# A nanobody against a DUF3168 domain-containing protein

The nanobody covered a stretch of β-sheet and adjoining loops on its target, a DUF3168 domain-containing protein from Pseudomonadota. This surface mixed exposed leucines with small polar side chains and several charged residues. All structures and outcomes here were computed, and no binding was measured.

Target sequence: MIPPVYSLLSTPAVTALVGTRIWQDEADAQPAGDYIVWSLLTAVPENNLSQLPPGDKCSISVDVFAETEQRRQKITQAARAAIEAHGYVLNLQSLGRETDTRLWRMSFDADLFYHR

Starting nanobody: QVQLVESGGGLVQAGGSLRLSCAASESISSFSTMGWFRQAPGPEREFVATINVRRGYAYYRNSVKGRFTISRDNAKNTVYLQMNNMKPEDTAVYYCAANREGEWKEDSENVYWGQGTQVTVSS

Predicted starting complex, target first:
């Protein structure tokens, strides 16, 4: 069962910063403010020994987009706290500011685990 | 001394394709993340795509998602960027970058850069 990622991320700390602007795969064309996008991850295979059986783990990417570096940091901290209640945060990447949108971006992965 | 050498740049018509290669002087498995950044005249160097070398996950700037694909070949110590459906705004010097460990931060001493390869998309 895939965890309900929207609900996991929708803590009071996160929603205070981005409201309901938490989207899977792709945000609306012109978001009204700072936002989060998440996606299910699929590994890019390399070599011949890449695939393991599925288990109780779900891996996602999380991207934070914000108009200021300070808001990017705050949103990232809140999103990490929300996720770390249910899994592990990995692969944090501070990706700077995109030239066309002028938004600051932070990316990280999360491994989410189901309880039995 | 880590060296990253880009190749495959050049001139291409809008809608065309190019494939960039980045050959590393050591095993790419010694890096946590490798990727591509680009710089057009005037603006800052911007993120294009990264790949987590160990886990194999790829990450893309939104404007190139669906058009560009990053991949790696550990046996050749090489990272590739396949650029399809290219647009004039993709014109830039493309730099290969590698992060040895920790959080990716563009200005970190843990990030190594290539010399760059020019990509030009004509209309």
């Amino acid at each position: 069962m895939i965890p309900p990622v929207y609900s996991l991320l929708s803590t009071p700390a996160v929603t205070a910063l981005v409201g309901t602007r938490i989207w899977q795969d792709e945000a609306d064309a012109q978001p009204a403010g700072d936002y989060i996008v998440w996606s299910l991850l699929t590994a890019v295979p390399e070599n011949n020994l890449s695939q393991l059986p599925p288990g109780d783990k779900c891996s996602i990417s999380v991207d934070v987009f914000a108009e200021t570096e300070q808001r990017r940091q705050k949103i990232t901290q809140a999103a990490r706290a929300a996720i770390e209640a249910h899994g592990y945060v990995l692969n944090l990447q501070s990706l700077g500011r995109e030239t066309d949108t002028r938004l600051w971006r932070m990316s990280f992965d999360a491994d989410l685990f189901y309880h039995r | 001394q880590v060296q990253l050498v880009e190749s495959g740049g050049g001139l291409v018509q809008a809608g065309g394709s190019l494939r960039l290669s980045c050959a590393a002087s050591e095993s790419i498995s010694s890096f946590s993340t490798m990727g591509w950044f680009r710089q057009a005249p005037g603006p800052e160097r911007e993120f294009v795509a990264t790949i987590n070398v160990r886990r194999g996950y790829a990450y893309y700037r939104n404007s190139v998602k669906g058009r560009f694909t990053i991949s790696r070949d550990n046996a050749k110590n090489t990272v590739y960027l396949q650029m399809n459906n290219m647009k004039p705004e993709d014109t830039a010097v493309y730099y290969c970058a590698a992060n040895r460990e920790g959080e990716w931060k563009e200005d970190s001493e843990n990030v190594y850069w290539g010399q760059g390869t020019q990509v030009t998309v004509s209309s």

Residues are numbered sequentially along each chain, without an antibody numbering scheme.

## CDR2 and CDR3 on the sheet

The first trial made the change Thr50Tyr in the binder's CDR2 loop, where threonine had hydrogen-bonded to the target's Gln93. Predicted affinity was far lower, and the starting design was kept. The variant could not be placed reliably on the target, so no contacts explained the loss.

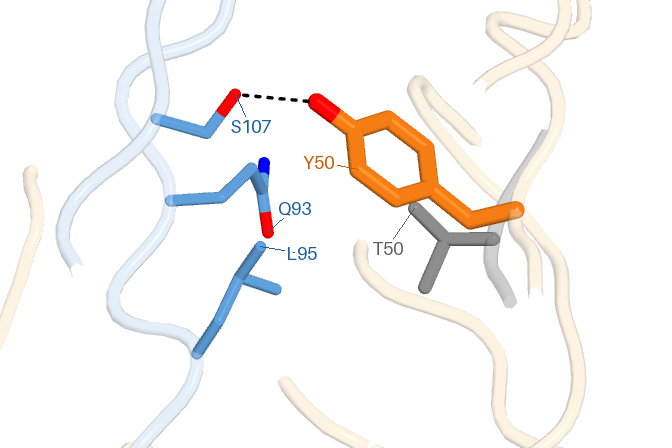
Thr50Tyr, with the old side chain in gray, the new one in orange, and target residues Gln93, Leu95 and Ser107 in blue. Throughout, dashed lines are the polar contacts of just the one model drawn; the text counts only contacts that most of the models share.

Trial 2 combined Thr50Tyr with Tyr59His, Glu103Ile and Lys105Tyr. On the target, Gln93 had been bonded to the binder's Thr50, and Asn91 and Asp109 to its Tyr59. In CDR3, Glu103 had rested on target Leu92, and Lys105 had grazed target Ser94. The modelled interaction got stronger, and this became the best design so far.

Tyr50 lay against target Gln93 and Leu95 and hydrogen-bonded to Ser107, while His59 kept the bond to target Asp109. Ile103 met target Gln93 and Ser94, and Tyr105 covered target Leu95 and Gly96, although binder Trp104 lost its backbone bonds to target Leu92 and Ser94. Broader packing along this strand may have helped, but no single change could take the credit. The effect of Tyr50 evidently depended on its company.

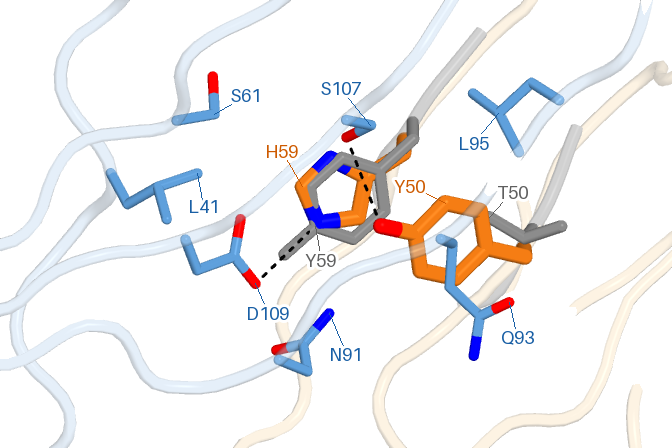
Tyr59His and Thr50Tyr, with target residues including Asn91, Gln93, Leu95, Ser107 and Asp109.

Working from that design, trial 3 tested Tyr105Phe, removing the hydroxyl from the ring that covered target Leu95 and Gly96. The change was predicted to be strongly deleterious. No dependable model of the complex emerged, and since the hydroxyl had shown no hydrogen bond to the target, its role remained unclear.

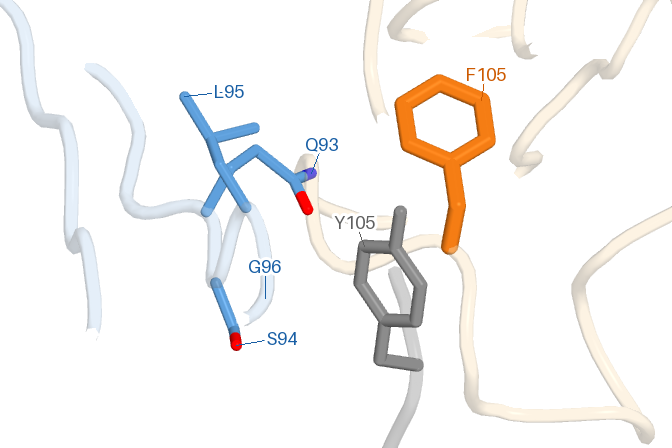
Tyr105Phe laid onto the earlier design's pose, beside target Gln93, Ser94, Leu95 and Gly96.

In trial 4, Val111Thr altered a CDR3 residue with no consistent target contact. It was predicted to be neutral and was not kept. Threonine, similar in shape to valine, also stayed off the target. Binder Tyr105 lost its packing and binder Glu106 its salt bridge to target Arg72, a reminder that modelled contacts can vary without changing the outcome.

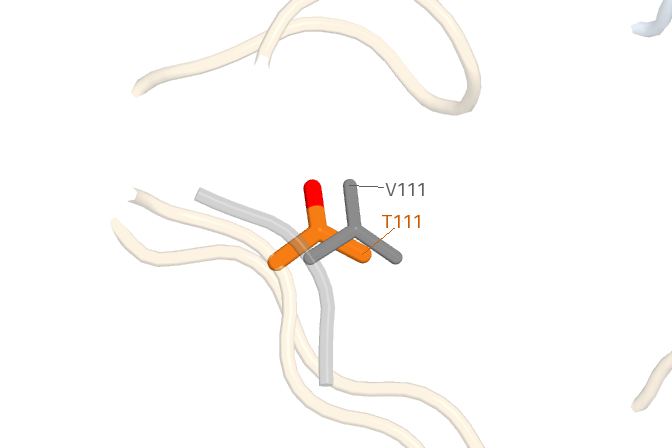
Val111Thr, with no target residue near enough to be drawn.

Trial 5, Tyr50Arg, replaced the ring that touched target Gln93, Leu95 and Ser107. The variant was a far poorer predicted binder, with no trustworthy placement. A flexible, charged side chain was plausibly a bad match for a patch of leucine and neutral polar groups.

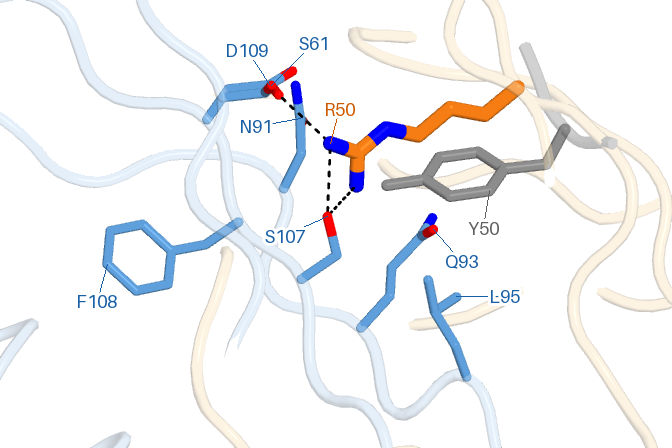
Tyr50Arg among target residues including Asn91, Gln93, Leu95 and Ser107.

Trial 6 introduced Tyr105Arg at the contact with target Leu95 and Gly96. Predicted affinity was lower. Arginine only brushed target Glu69 and Ser94, and binder residues 102 to 104 lost contacts with target Gln93, although binder Thr33 gained some there. The tyrosine may have helped to seat the surrounding loop.

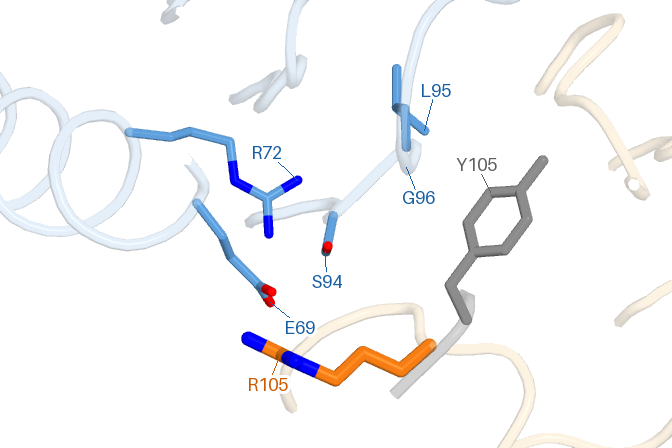
Tyr105Arg near target Glu69, Arg72, Ser94, Leu95 and Gly96.

Trial 7 brought together Arg55Gly, Gly102Leu, Tyr105Leu and Glu106Leu. Binder Arg55 and Glu106 had formed salt bridges with target Asp111 and Arg72, respectively. The Gly102 backbone had bonded to target Gln93, and Tyr105 had covered target Leu95 and Gly96. The modelled interaction got much weaker, and the binder's position became uncertain. Removing the charge pairs was a plausible cause, but could not be separated from the other changes.

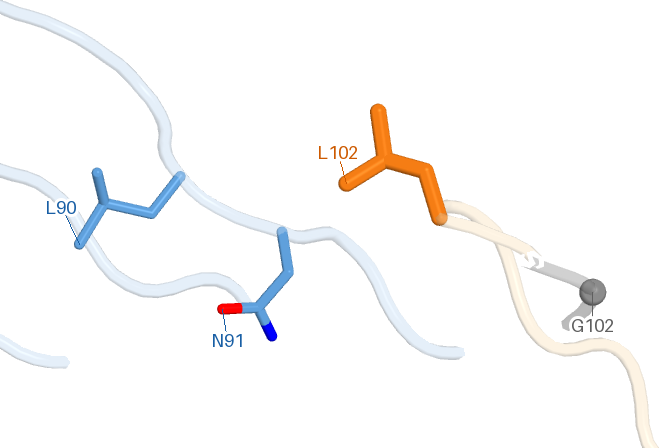
Gly102Leu laid onto the earlier design's pose, near target Leu90 and Asn91.

## CDR2 and its polar partners

Trial 8 made Tyr57Arg, where the binder's tyrosine had lain against target Leu41, Thr42 and Ser59 and hydrogen-bonded to that serine. The result was a poorer predicted binder. Arginine kept the serine bond, touched target Leu41 and Ala43, and added a salt bridge to Asp109. The new charge pair apparently did not make up for a broad, rigid ring, perhaps because charged groups must give up water to pair.

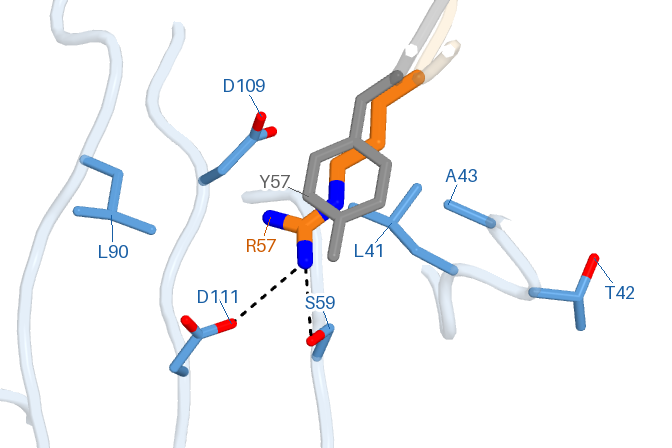
Tyr57Arg with target residues including Leu41, Ala43, Ser59 and Asp109.

With Tyr50Asn, trial 9 shortened the side chain spanning target Gln93, Leu95 and Ser107. This was predicted to be deleterious. Asparagine hydrogen-bonded to Gln93 but seemed too short to reach the others, and backbone bonds from CDR3 to Gln93 disappeared.

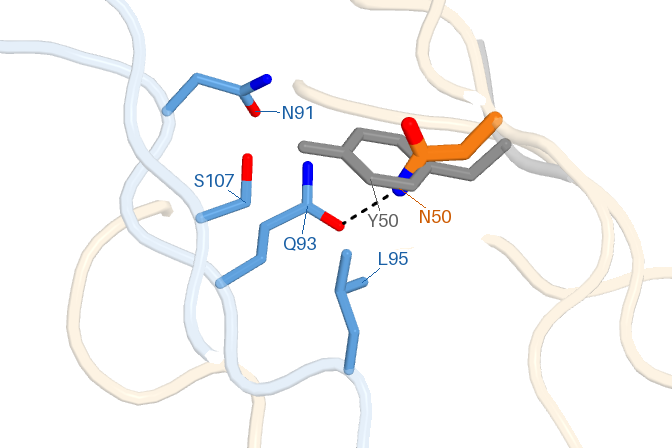
Tyr50Asn beside target Asn91, Gln93, Leu95 and Ser107.

Trial 10 tested Arg55Gly alone. The arginine had leaned on target Leu90 and paired with Asp111, despite the nearby positive charge of target Lys57. Predicted affinity fell sharply. Glycine made no lasting contact, the binder shifted, and its Tyr57 parted from target Ser59. This suggested that Arg55 anchored the loop, although glycine's extra backbone freedom could also have contributed.

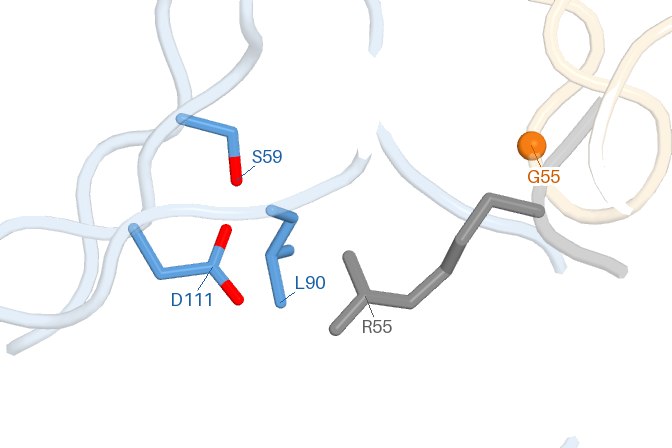
Arg55Gly near target Ser59, Leu90 and Asp111.

Trial 11 combined Thr33Ile, Arg55Glu, Tyr57Thr and His59Gln. Thr33, in CDR1, had grazed target Gln93; Arg55 had paired with target Asp111; Tyr57 had covered target Leu41, Thr42 and Ser59; and His59 had bonded to target Asp109. The set was predicted to be highly deleterious, and it gave no reliable complex. Glutamate facing Asp111 would be expected to repel it, though the trial did not isolate that effect.

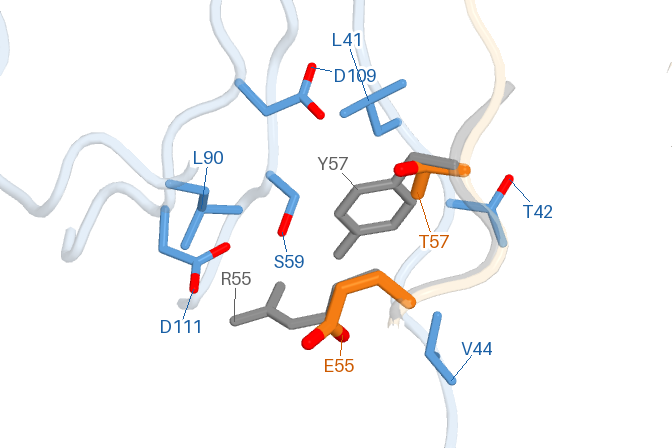
Tyr57Thr and Arg55Glu laid onto the earlier design's pose, with target residues including Leu41, Ser59, Leu90 and Asp111.

In trial 12, Val53Ile enlarged a CDR2 residue that had no regular contact with the target. The modelled interaction got stronger, making this the best design so far. Isoleucine also stayed clear of the target, so contacts did not explain the gain. Better packing within the nanobody was one possibility.

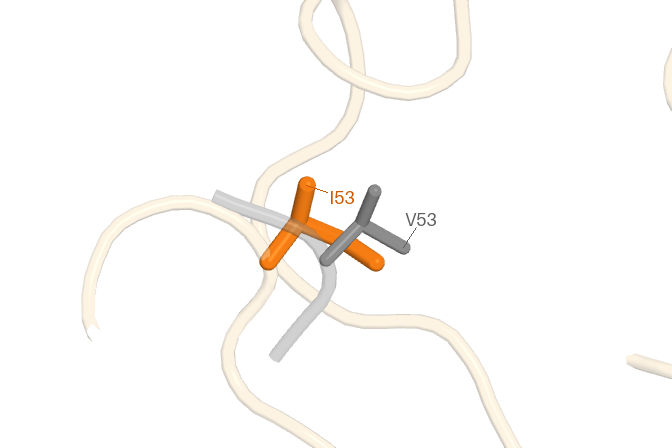
Val53Ile, with no target residue close enough to show.

## Around the target's Leu95 and Leu41

Trial 13, Tyr105Lys, restored the starting residue at a position where, in the Ile53 design, tyrosine only lightly touched target Leu92 and Ser94. The variant was a much poorer predicted binder. Lysine found no stable partner, while binder Arg55 lost its packing with target Leu90, and binder Tyr57 with target Thr42. So large a loss from so light a contact suggested an indirect effect on how the binder sat.

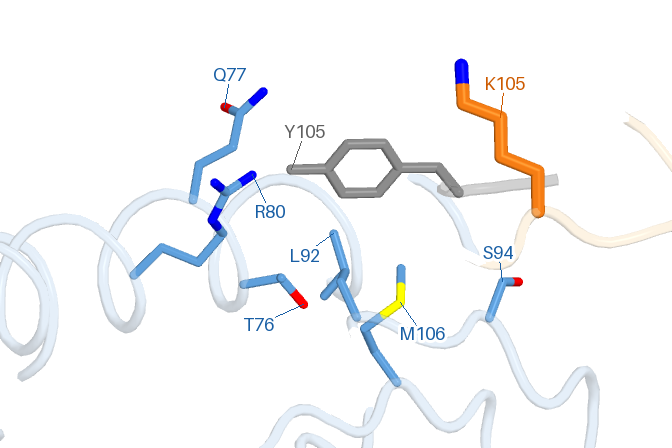
Tyr105Lys with target residues including Arg80, Leu92, Ser94 and Met106.

Trial 14 made Tyr50Ser, shrinking the residue that covered target Gln93, Leu95 and Ser107 and bonded to the last of these. Predicted affinity was lower. Like asparagine before it, serine made only a hydrogen bond to Gln93. A hydroxyl was apparently insufficient without the ring to cover Leu95 and carry it out to Ser107.

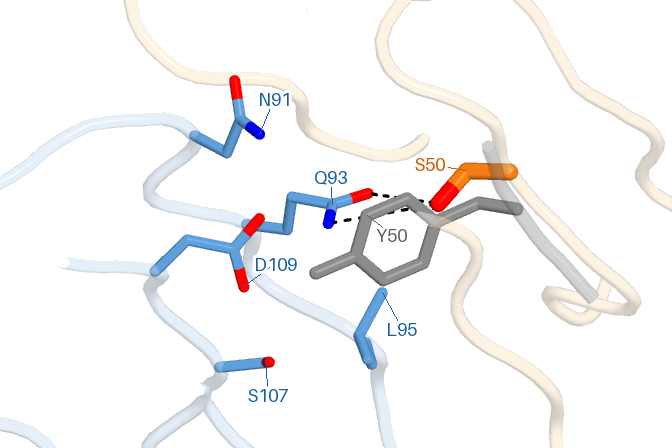
Tyr50Ser beside target Asn91, Gln93, Leu95, Ser107 and Asp109.

Trial 15 joined Asn52Ser, Gly56Val, Tyr57Trp and Trp104Phe. Asn52 had bonded to target Asn91, and Tyr57 had covered target Leu41 through Ala43 and Ser59. Binder Gly56 and Trp104 had made backbone bonds with target Val44 and Leu92, respectively. The modelled interaction became far weaker, with no convincing binding arrangement. Valine may have distorted a backbone shape that glycine allowed, but any of the changes could have contributed.

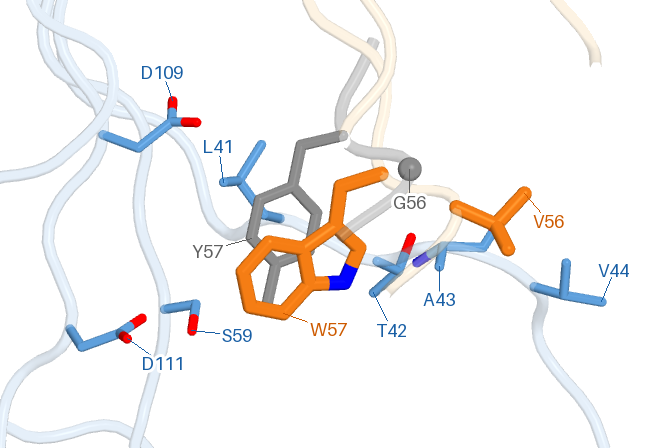
Tyr57Trp and Gly56Val, with target residues including Leu41, Thr42, Ala43, Val44 and Ser59.

Trial 16 applied Tyr57Thr alone to the ring lying across target Leu41, Thr42, Ala43 and Ser59. The change was predicted to be deleterious. Threonine still touched Leu41 and gained a hydrogen bond to target Asp109, but covered less surface. As with arginine, a new polar contact seemed a poor exchange for the ring.

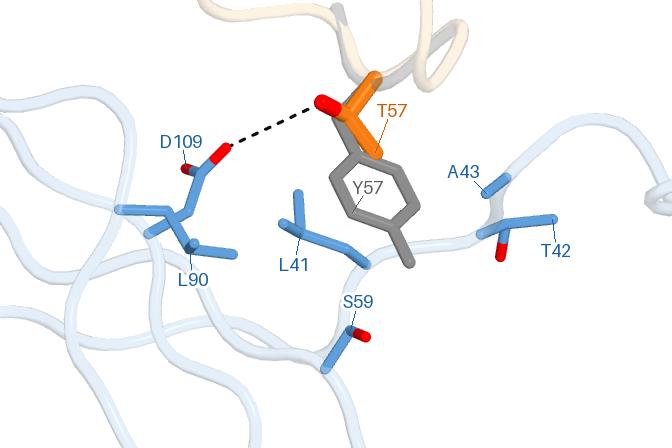
Tyr57Thr near target Leu41, Thr42, Ala43, Ser59, Leu90 and Asp109.

Trial 17 combined Ser32His, Thr33Arg, Tyr50Arg and Arg55Leu. The CDR1 residues Ser32 and Thr33 had skimmed target Asn91 and Gln93. Tyr50 had covered target Gln93, Leu95 and Ser107, and Arg55 had engaged target Leu90 and Asp111. Predicted affinity was far lower, and the complex could not be modelled with confidence. This agreed with earlier losses at binder positions 50 and 55, but revealed little about CDR1.

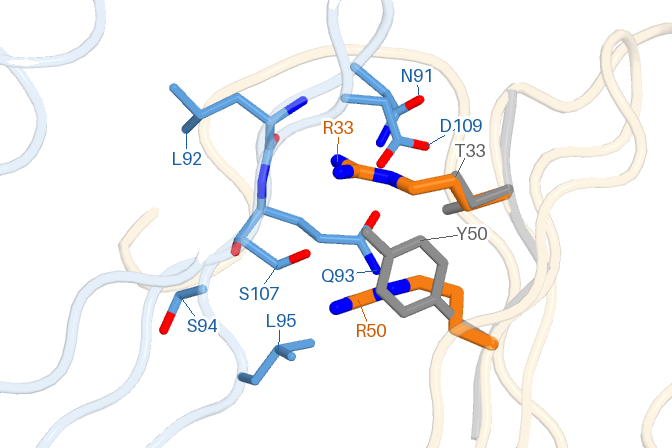
Tyr50Arg and Thr33Arg laid onto the earlier design's pose, with target residues including Asn91, Gln93, Leu95 and Ser107.

Trial 18 isolated Tyr57Trp at the contact with target Leu41, Thr42, Ala43 and Ser59. Predicted affinity was about the same, and tyrosine was retained. Tryptophan rested on target Leu41, Ser59, Leu90 and Asp109, while binder Arg55 lost its packing with Leu90. Another broad ring could apparently serve here, so Tyr57Trp alone did not account for trial 15.

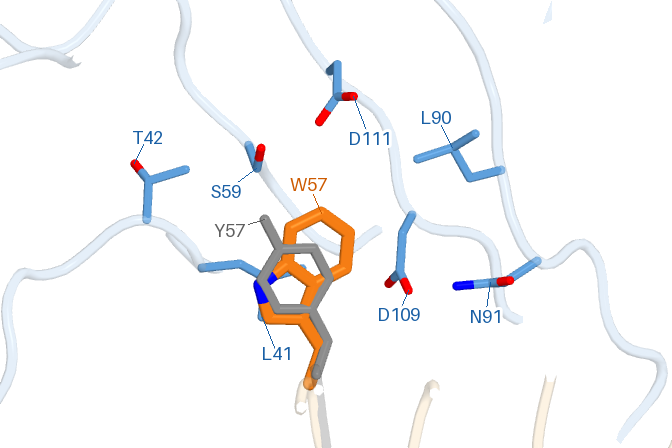
Tyr57Trp with target residues including Leu41, Ser59, Leu90 and Asp109.

## The base of CDR3

In trial 19, Asn99Gly removed a binder side chain that had no persistent target contact. The change was predicted to be beneficial and was carried forward. Glycine made no steady contact either, but binder Ile103 gained backbone hydrogen bonds to target Gln93 and Ser94, and framework Phe47 met target Arg105. Binder Arg61 lost a bond to target Thr99, and binder Trp104 its packing with target Gln93. Glycine's flexibility may have let CDR3 settle better along the strand.

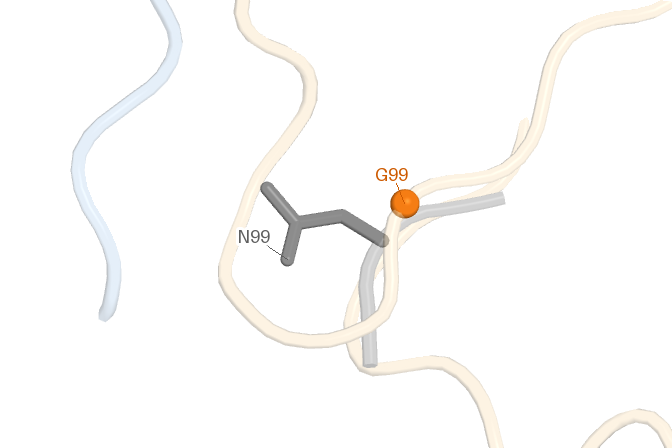
Asn99Gly, with no target residue near enough to appear.

## The whole interface

The design from trial 19 was the best overall, with a confidently modelled interface and far higher predicted affinity than the start. It carried Thr50Tyr, Val53Ile, Tyr59His, Asn99Gly, Glu103Ile and Lys105Tyr.

Final nanobody: QVQLVESGGGLVQAGGSLRLSCAASESISSFSTMGWFRQAPGPEREFVAYINIRRGYAHYRNSVKGRFTISRDNAKNTVYLQMNNMKPEDTAVYYCAAGREGIWYEDSENVYWGQGTQVTVSS

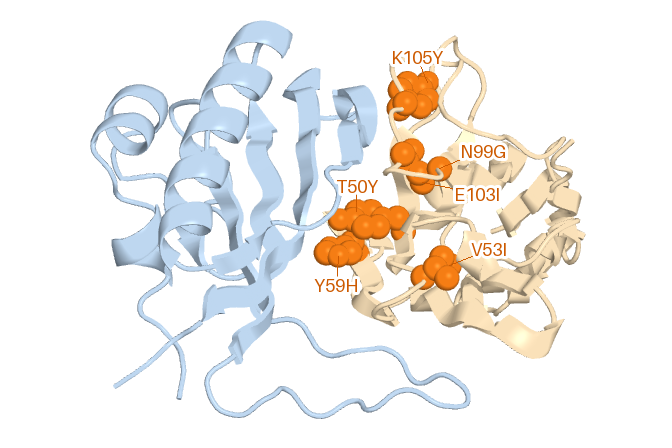
The whole final complex, with the target in pale blue, the binder in pale orange and the side chains that differ from the start as orange spheres.

In CDR2, the predictions favored tyrosine at position 50 to cover target Leu95 and bond to Ser107, though only once the other changes of trial 2 were present. They also favored arginine at binder position 55, opposite target Asp111, and a broad aromatic ring at 57, tyrosine or tryptophan, over target Leu41. Binder Gly56 and His59 bonded to target Val44 and Asp109, and framework salt bridges added to the interface, but none of these was tested alone.

In CDR3, the favored arrangement ran along target Leu92 to Gly96, with backbone bonds from binder Ile103 and Tyr105, packing from binder Trp104, and binder Glu106 paired with target Arg72. Tyrosine was preferred at 105 over phenylalanine, arginine and lysine. Away from direct contact, the predictions favored Ile53 and Gly99 in the binder, possibly for their effect on loop shape.

The predictions argued against removing the binder's Arg55, shrinking its rings at 50 or 57 to small polar side chains, or exchanging the tyrosine at 50, 57 or 105 for a positive charge, even where a new salt bridge could form.